Researcher: The target is a HIT domain-containing protein from Corynebacterium: MASVFSKIINGELPARFVYRDETCVAFLSIEPLRYGHTLVVPIEEVDKWTDLDPQTWAHLNEVALEIGGAIKTAFNTPRTGYIIAGFDVPHTHIHLFPTEKMEEYDFAKAFDADNTDDAAMDEAAARIRQHLGCNEEGFREED

The starting binder is a nanobody: EVQLVESGGGLVQAGGSLRLSCVASGITKLRYAYAWYRQPPGNERDWVATIIGKWTNYADSVKGRFTVSRDNAKNTLYLQMNSLEPEDTATYYCWDDYHNIWGQGTLVTVSS

How does it sit?

Modeller: All structures and outcomes here are computed, not measured. Numbering is sequential along each chain, without an antibody scheme.

In the binder's CDR1, K29 forms a salt bridge with target D112, R31 pairs with target E31 and D88, and Y32 lies against target I30, E31 and A113. In CDR2, I52 and W55 cover target L13, W55 also meets target P14, and K54 pairs with target D118. In CDR3, W95 touches target M1, D97 pairs with target K7, and Y98 rests on target D88 and V89. Framework R70 and N72 engage target D114, and W102 meets target M1.

Researcher: What does the first step, Y32→V with K54→N, do?

Modeller: Predicted binding is far weaker, and the binder cannot be placed reliably. Valine removes the ring lying against target I30, E31 and A113, while asparagine removes the charge facing target D118. Either could be responsible.

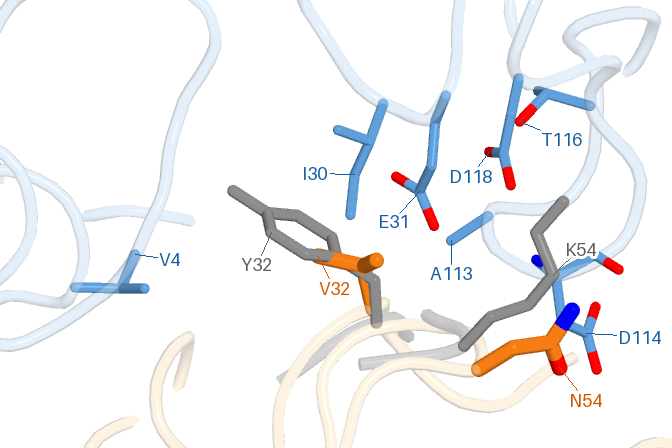
Y32→V and K54→N laid onto the earlier pose near target I30, E31, D114 and D118, with old side chains gray, new ones orange and target residues blue. Only one of the repeated predictions is pictured each time, with dashes for its possible hydrogen bonds; the text goes by what most predictions agree on, which may be fewer bonds.

Researcher: And N57→K, in CDR2?

Modeller: It ranks about the same. Neither side chain keeps a contact with the target, and the starting design stays.

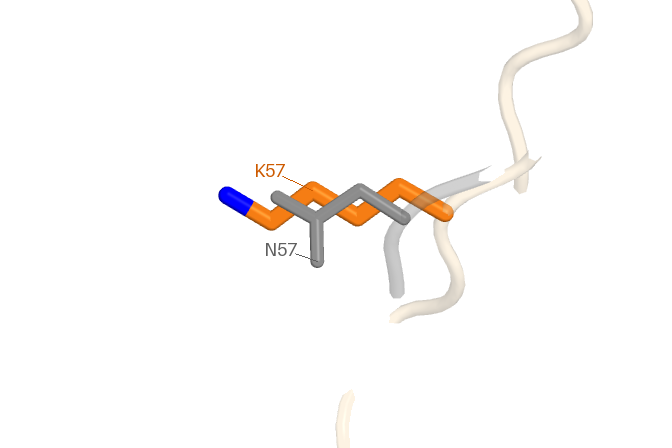
N57→K, with no target residue near enough to draw.

Researcher: What about R31→Y with Y34→L?

Modeller: The pair scores far below the start, with no dependable pose. Tyrosine cannot reproduce arginine's salt bridges to target E31 and D88. Binder Y34 has no lasting target contact but might support CDR1, so the cause is unresolved.

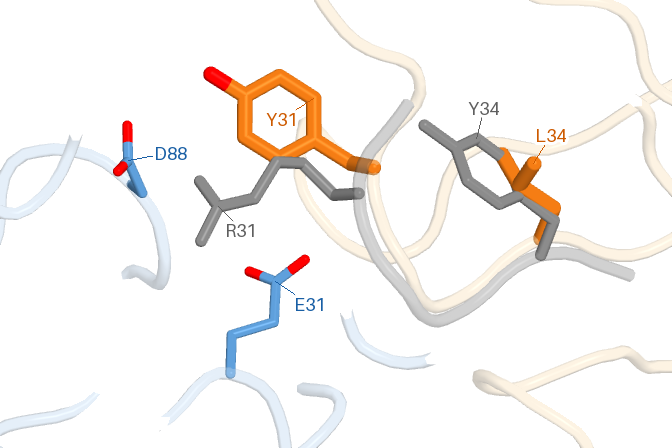
R31→Y and Y34→L, with target E31 and D88.

Researcher: How does W55→Y fare?

Modeller: Predicted binding is essentially unchanged, and tryptophan stays. The smaller ring keeps target P14 but loses L13. Binder I52 gains target I30, perhaps compensating.

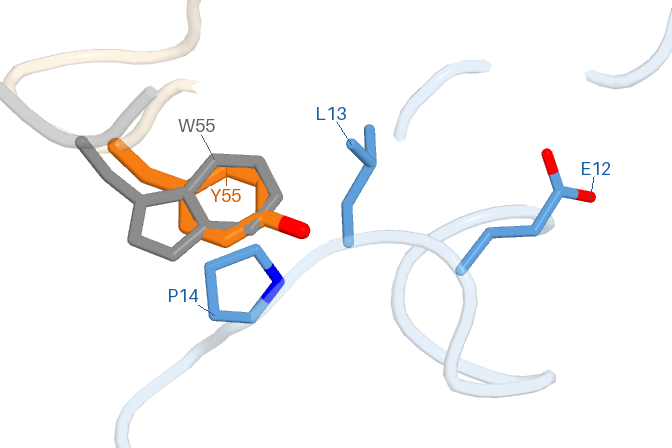
W55→Y beside target E12, L13 and P14.

Researcher: What about N57→K together with Y98→L?

Modeller: This is expected to enhance affinity greatly, and both edits enter the best design so far. Leucine keeps target V89 but leaves D88, against which binder R31 now rests. Binder Y32 moves from target I30, E31 and A113 to the hydrophobic V4 and V89. Since N57→K alone is neutral, Y98→L probably drives the gain, perhaps through a better fit around target V89.

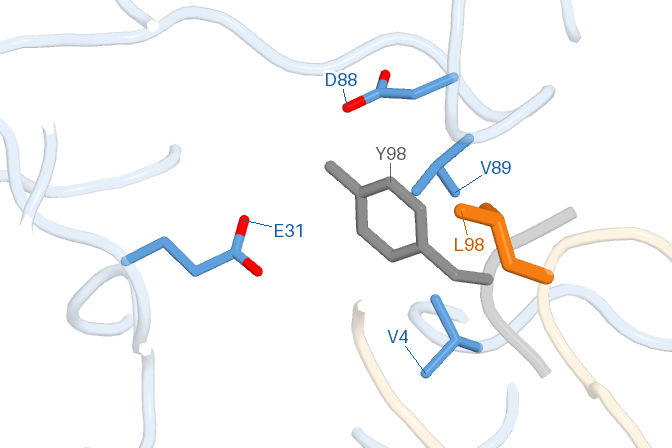
Y98→L among target V4, E31, D88 and V89.

Researcher: From there, A33→E with L98→Q?

Modeller: That ranks far worse, despite a new salt bridge from binder E33 to target K7 and a hydrogen bond from binder Q98 to the backbone of target D88. Position 98 loses target V89, and a charge now sits near target L13. Stripping water from these polar groups may cost more than their bonds repay.

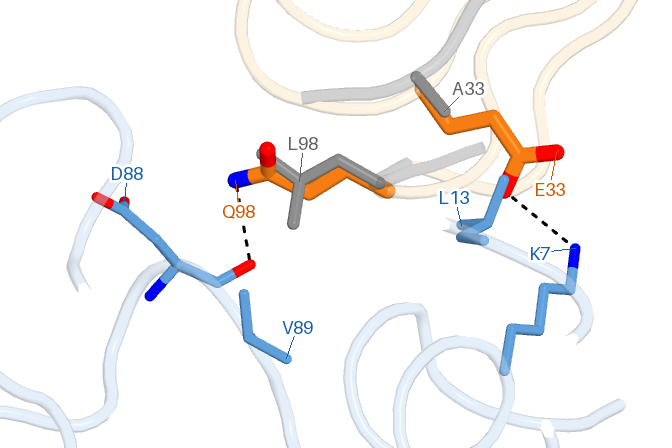
A33→E and L98→Q with target K7, L13, D88 and V89.

Researcher: And Y32→L alone?

Modeller: It is predicted to bind far more weakly, with no reliable placement. Tyrosine lies against target V4 and V89. Leucine is hydrophobic too, so the ring's size, shape or hydroxyl seems to matter.

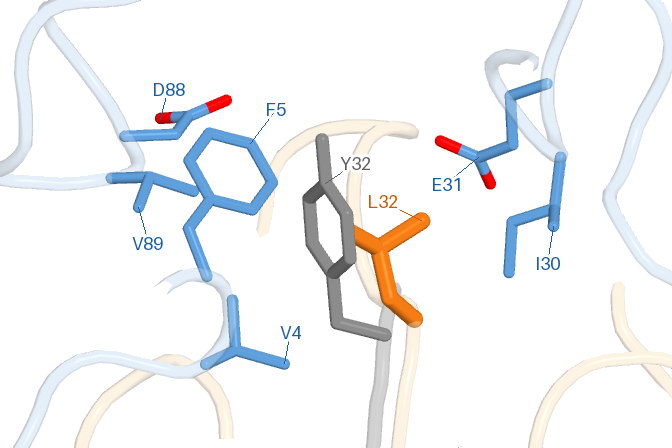
Y32→L near target V4, I30, E31 and V89.

Researcher: What about Y32→R with I52→L?

Modeller: It scores far below the best design so far, and its pose is uncertain. Losing the tyrosine could suffice, judging by the previous step, though reshaping binder I52 against target L13, P14 and I30 may contribute.

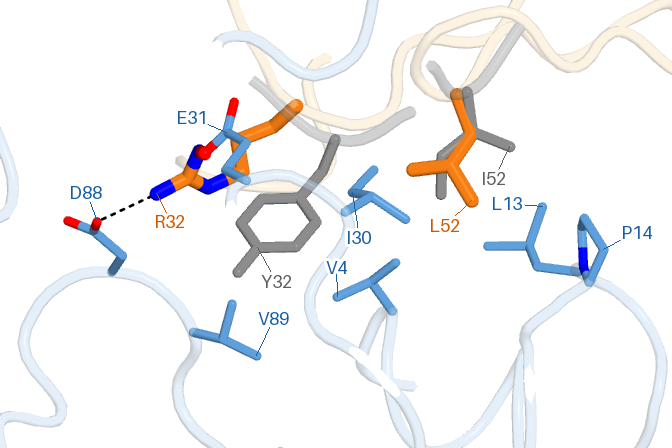
Y32→R and I52→L with target V4, L13, P14, I30 and V89.

Researcher: How about T50→D, in CDR2?

Modeller: It is expected to reduce affinity. Both residues only graze target L13, while binder Y32 shifts from target V89 toward I30 and E31. A carboxylate beside a leucine may be unfavorable, but the contacts give no clear cause.

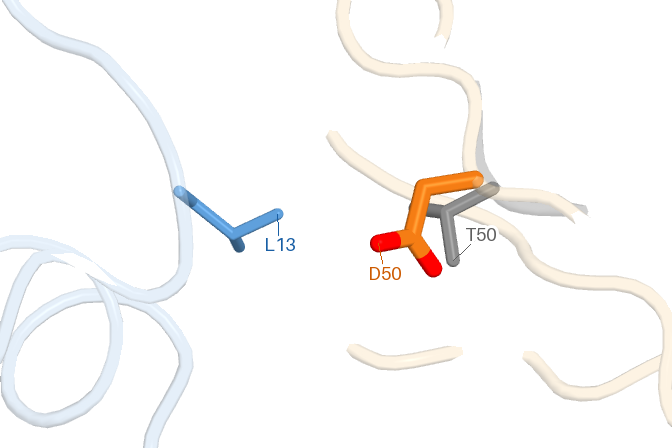
T50→D beside target L13.

Researcher: And I52→V with L98→F?

Modeller: The pair ranks about level and is not kept. Valine holds target L13 but loses P14 and I30, while phenylalanine spans target D88 and V89. The edits may offset each other, or each may matter little.

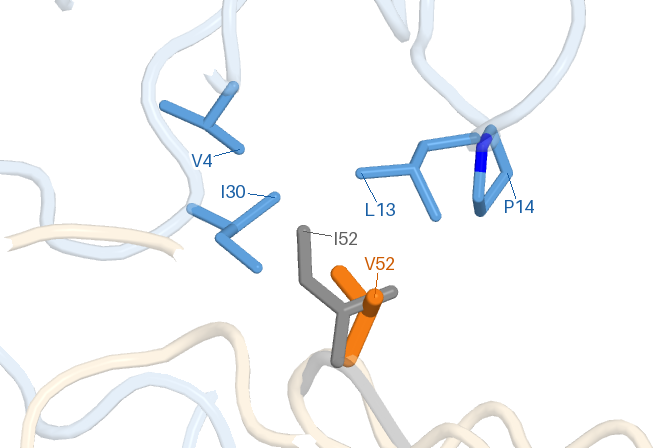
I52→V near target V4, L13, P14 and I30.

Researcher: What does R31→F do?

Modeller: Predicted binding is weaker. The salt bridges to target E31 and D88 vanish, phenylalanine finds no stable partner, and binder Y32 leaves target V4 and V89. A nonpolar ring may be a poor neighbor for these acids.

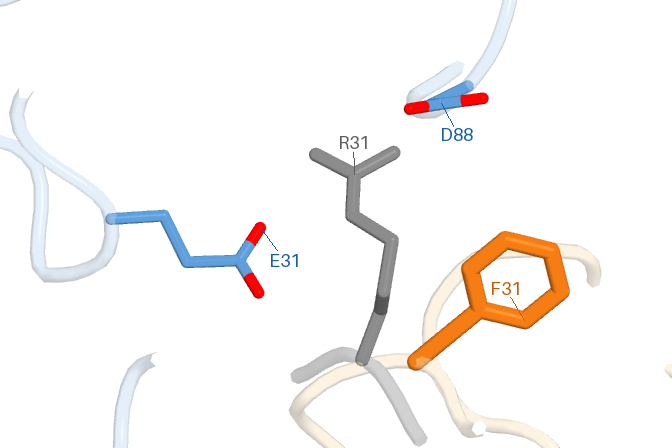
R31→F near target E31 and D88.

Researcher: And A33→L?

Modeller: It ranks better and is carried forward. Alanine scarcely reaches target L13, whereas leucine settles against it. That added hydrophobic contact plausibly explains the gain, even though binder I52 loses target P14.

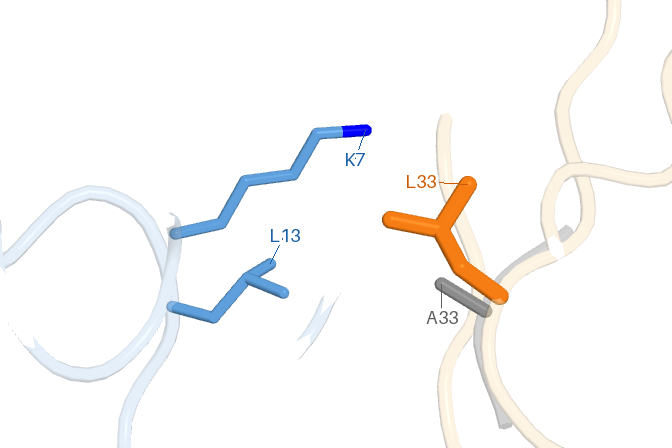
A33→L beside target K7 and L13.

Researcher: What about W55→F with L98→A?

Modeller: Together they are expected to reduce affinity sharply. Phenylalanine still covers target L13 and P14. Binder L98 now meets target D88 and V89, but alanine only brushes D88. That makes position 98 the likelier cause, though the edits are not separated.

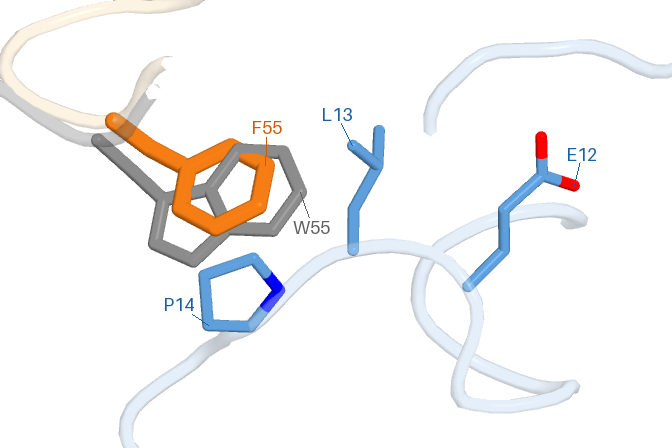
W55→F beside target E12, L13 and P14.

Researcher: How does I52→Y fare?

Modeller: It is predicted to bind more tightly and becomes the best design so far. Isoleucine touches target L13 and I30; tyrosine keeps both and extends to V4 and P14. The larger ring appears to cover this hydrophobic patch more fully.

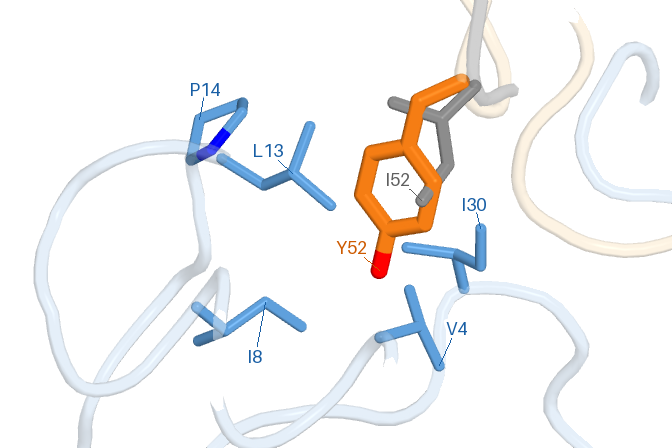
I52→Y among target V4, I8, L13, P14 and I30.

Researcher: And K54→Y?

Modeller: It ranks far worse. Tyrosine preserves contact with target D114 and the hydrogen bond to the backbone of target T116, and adds one to the backbone of D114. But it merely leans on target D118, where lysine forms a salt bridge. This acidic stretch seems to favor a positive charge.

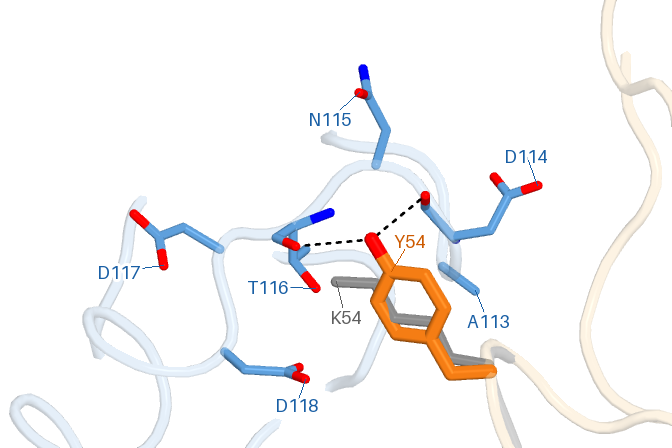
K54→Y along target A113 to D118.

Researcher: What about L33→M?

Modeller: Predicted affinity hardly moves, so leucine stays. Methionine offers a similar hydrophobic surface to target L13.

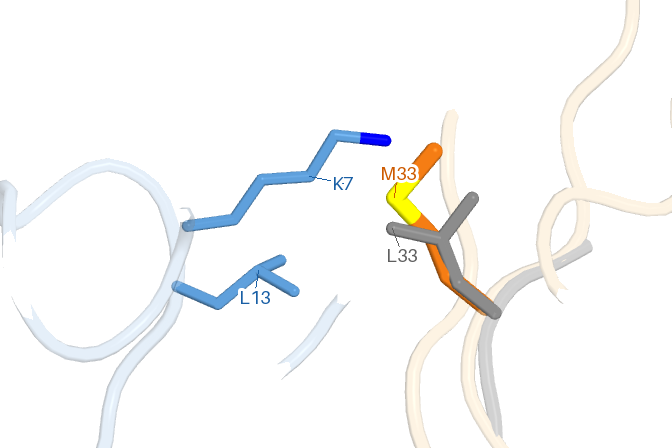
L33→M beside target K7 and L13.

Researcher: And R31→H?

Modeller: It scores about the same, and arginine is retained. Histidine loses the salt bridges to target E31 and D88, and binder Y32 moves back to target I30, E31 and A113. R31→F causes these changes too, so they alone cannot explain its poorer rank. Histidine's polarity may be better tolerated here.

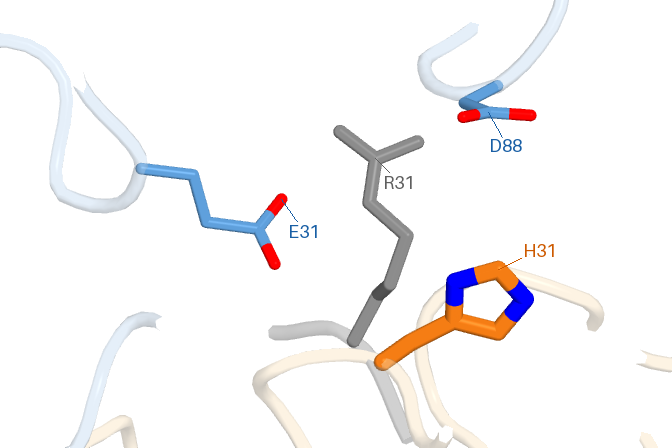
R31→H near target E31 and D88.

Researcher: What about Y52→H with L98→I?

Modeller: Predicted binding is far weaker. Histidine keeps target L13 but gives up V4, P14 and I30, while isoleucine keeps target D88 but loses V89. Both shed hydrophobic contact, and either may account for the drop.

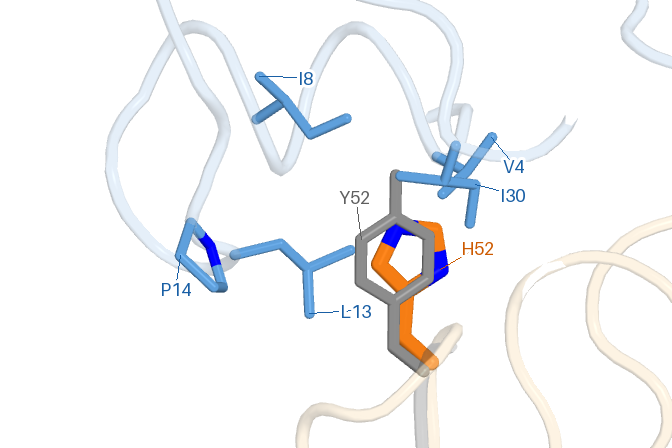
Y52→H among target V4, I8, L13, P14 and I30.

Researcher: Which design is best overall?

Modeller: The one carrying A33→L, I52→Y, N57→K and Y98→L: EVQLVESGGGLVQAGGSLRLSCVASGITKLRYLYAWYRQPPGNERDWVATIYGKWTKYADSVKGRFTVSRDNAKNTLYLQMNSLEPEDTATYYCWDDLHNIWGQGTLVTVSS

It ranks far better than the start, and its interface is predicted with confidence.

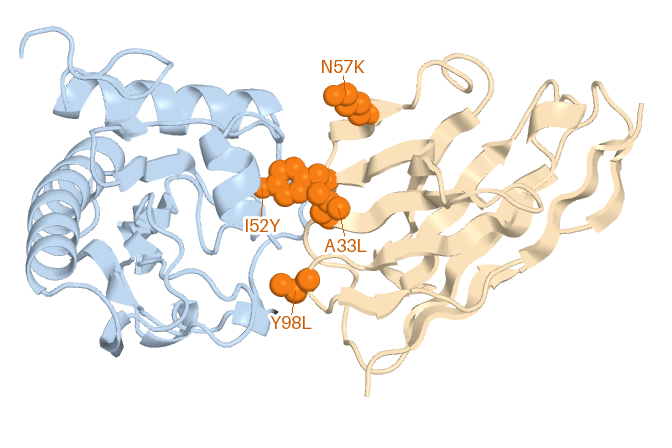
The final complex, with the target pale blue, the binder pale orange and side chains that differ from the start as orange spheres.

Researcher: So what does this target want from a binder?

Modeller: The predictions favor covering the hydrophobic target residues V4, L13, P14, I30 and V89. On the binder, that means tyrosine at 32 and 52, leucine or methionine at 33, and leucine at 98, where phenylalanine may also serve. Tryptophan or tyrosine suits 55.

Facing the target's acids, they favor lysine at 54 and arginine or histidine at 31. Position 57 appears indifferent. Binder K29, R70, N72, W95 and D97 also make contacts, but their importance is untested.

The predictions argue against replacing binder Y32 or K54, and against phenylalanine at 31 or aspartate at 50. Less certainly, because the evidence comes from paired edits, they disfavor glutamate at 33, histidine at 52, and alanine, glutamine or isoleucine at 98.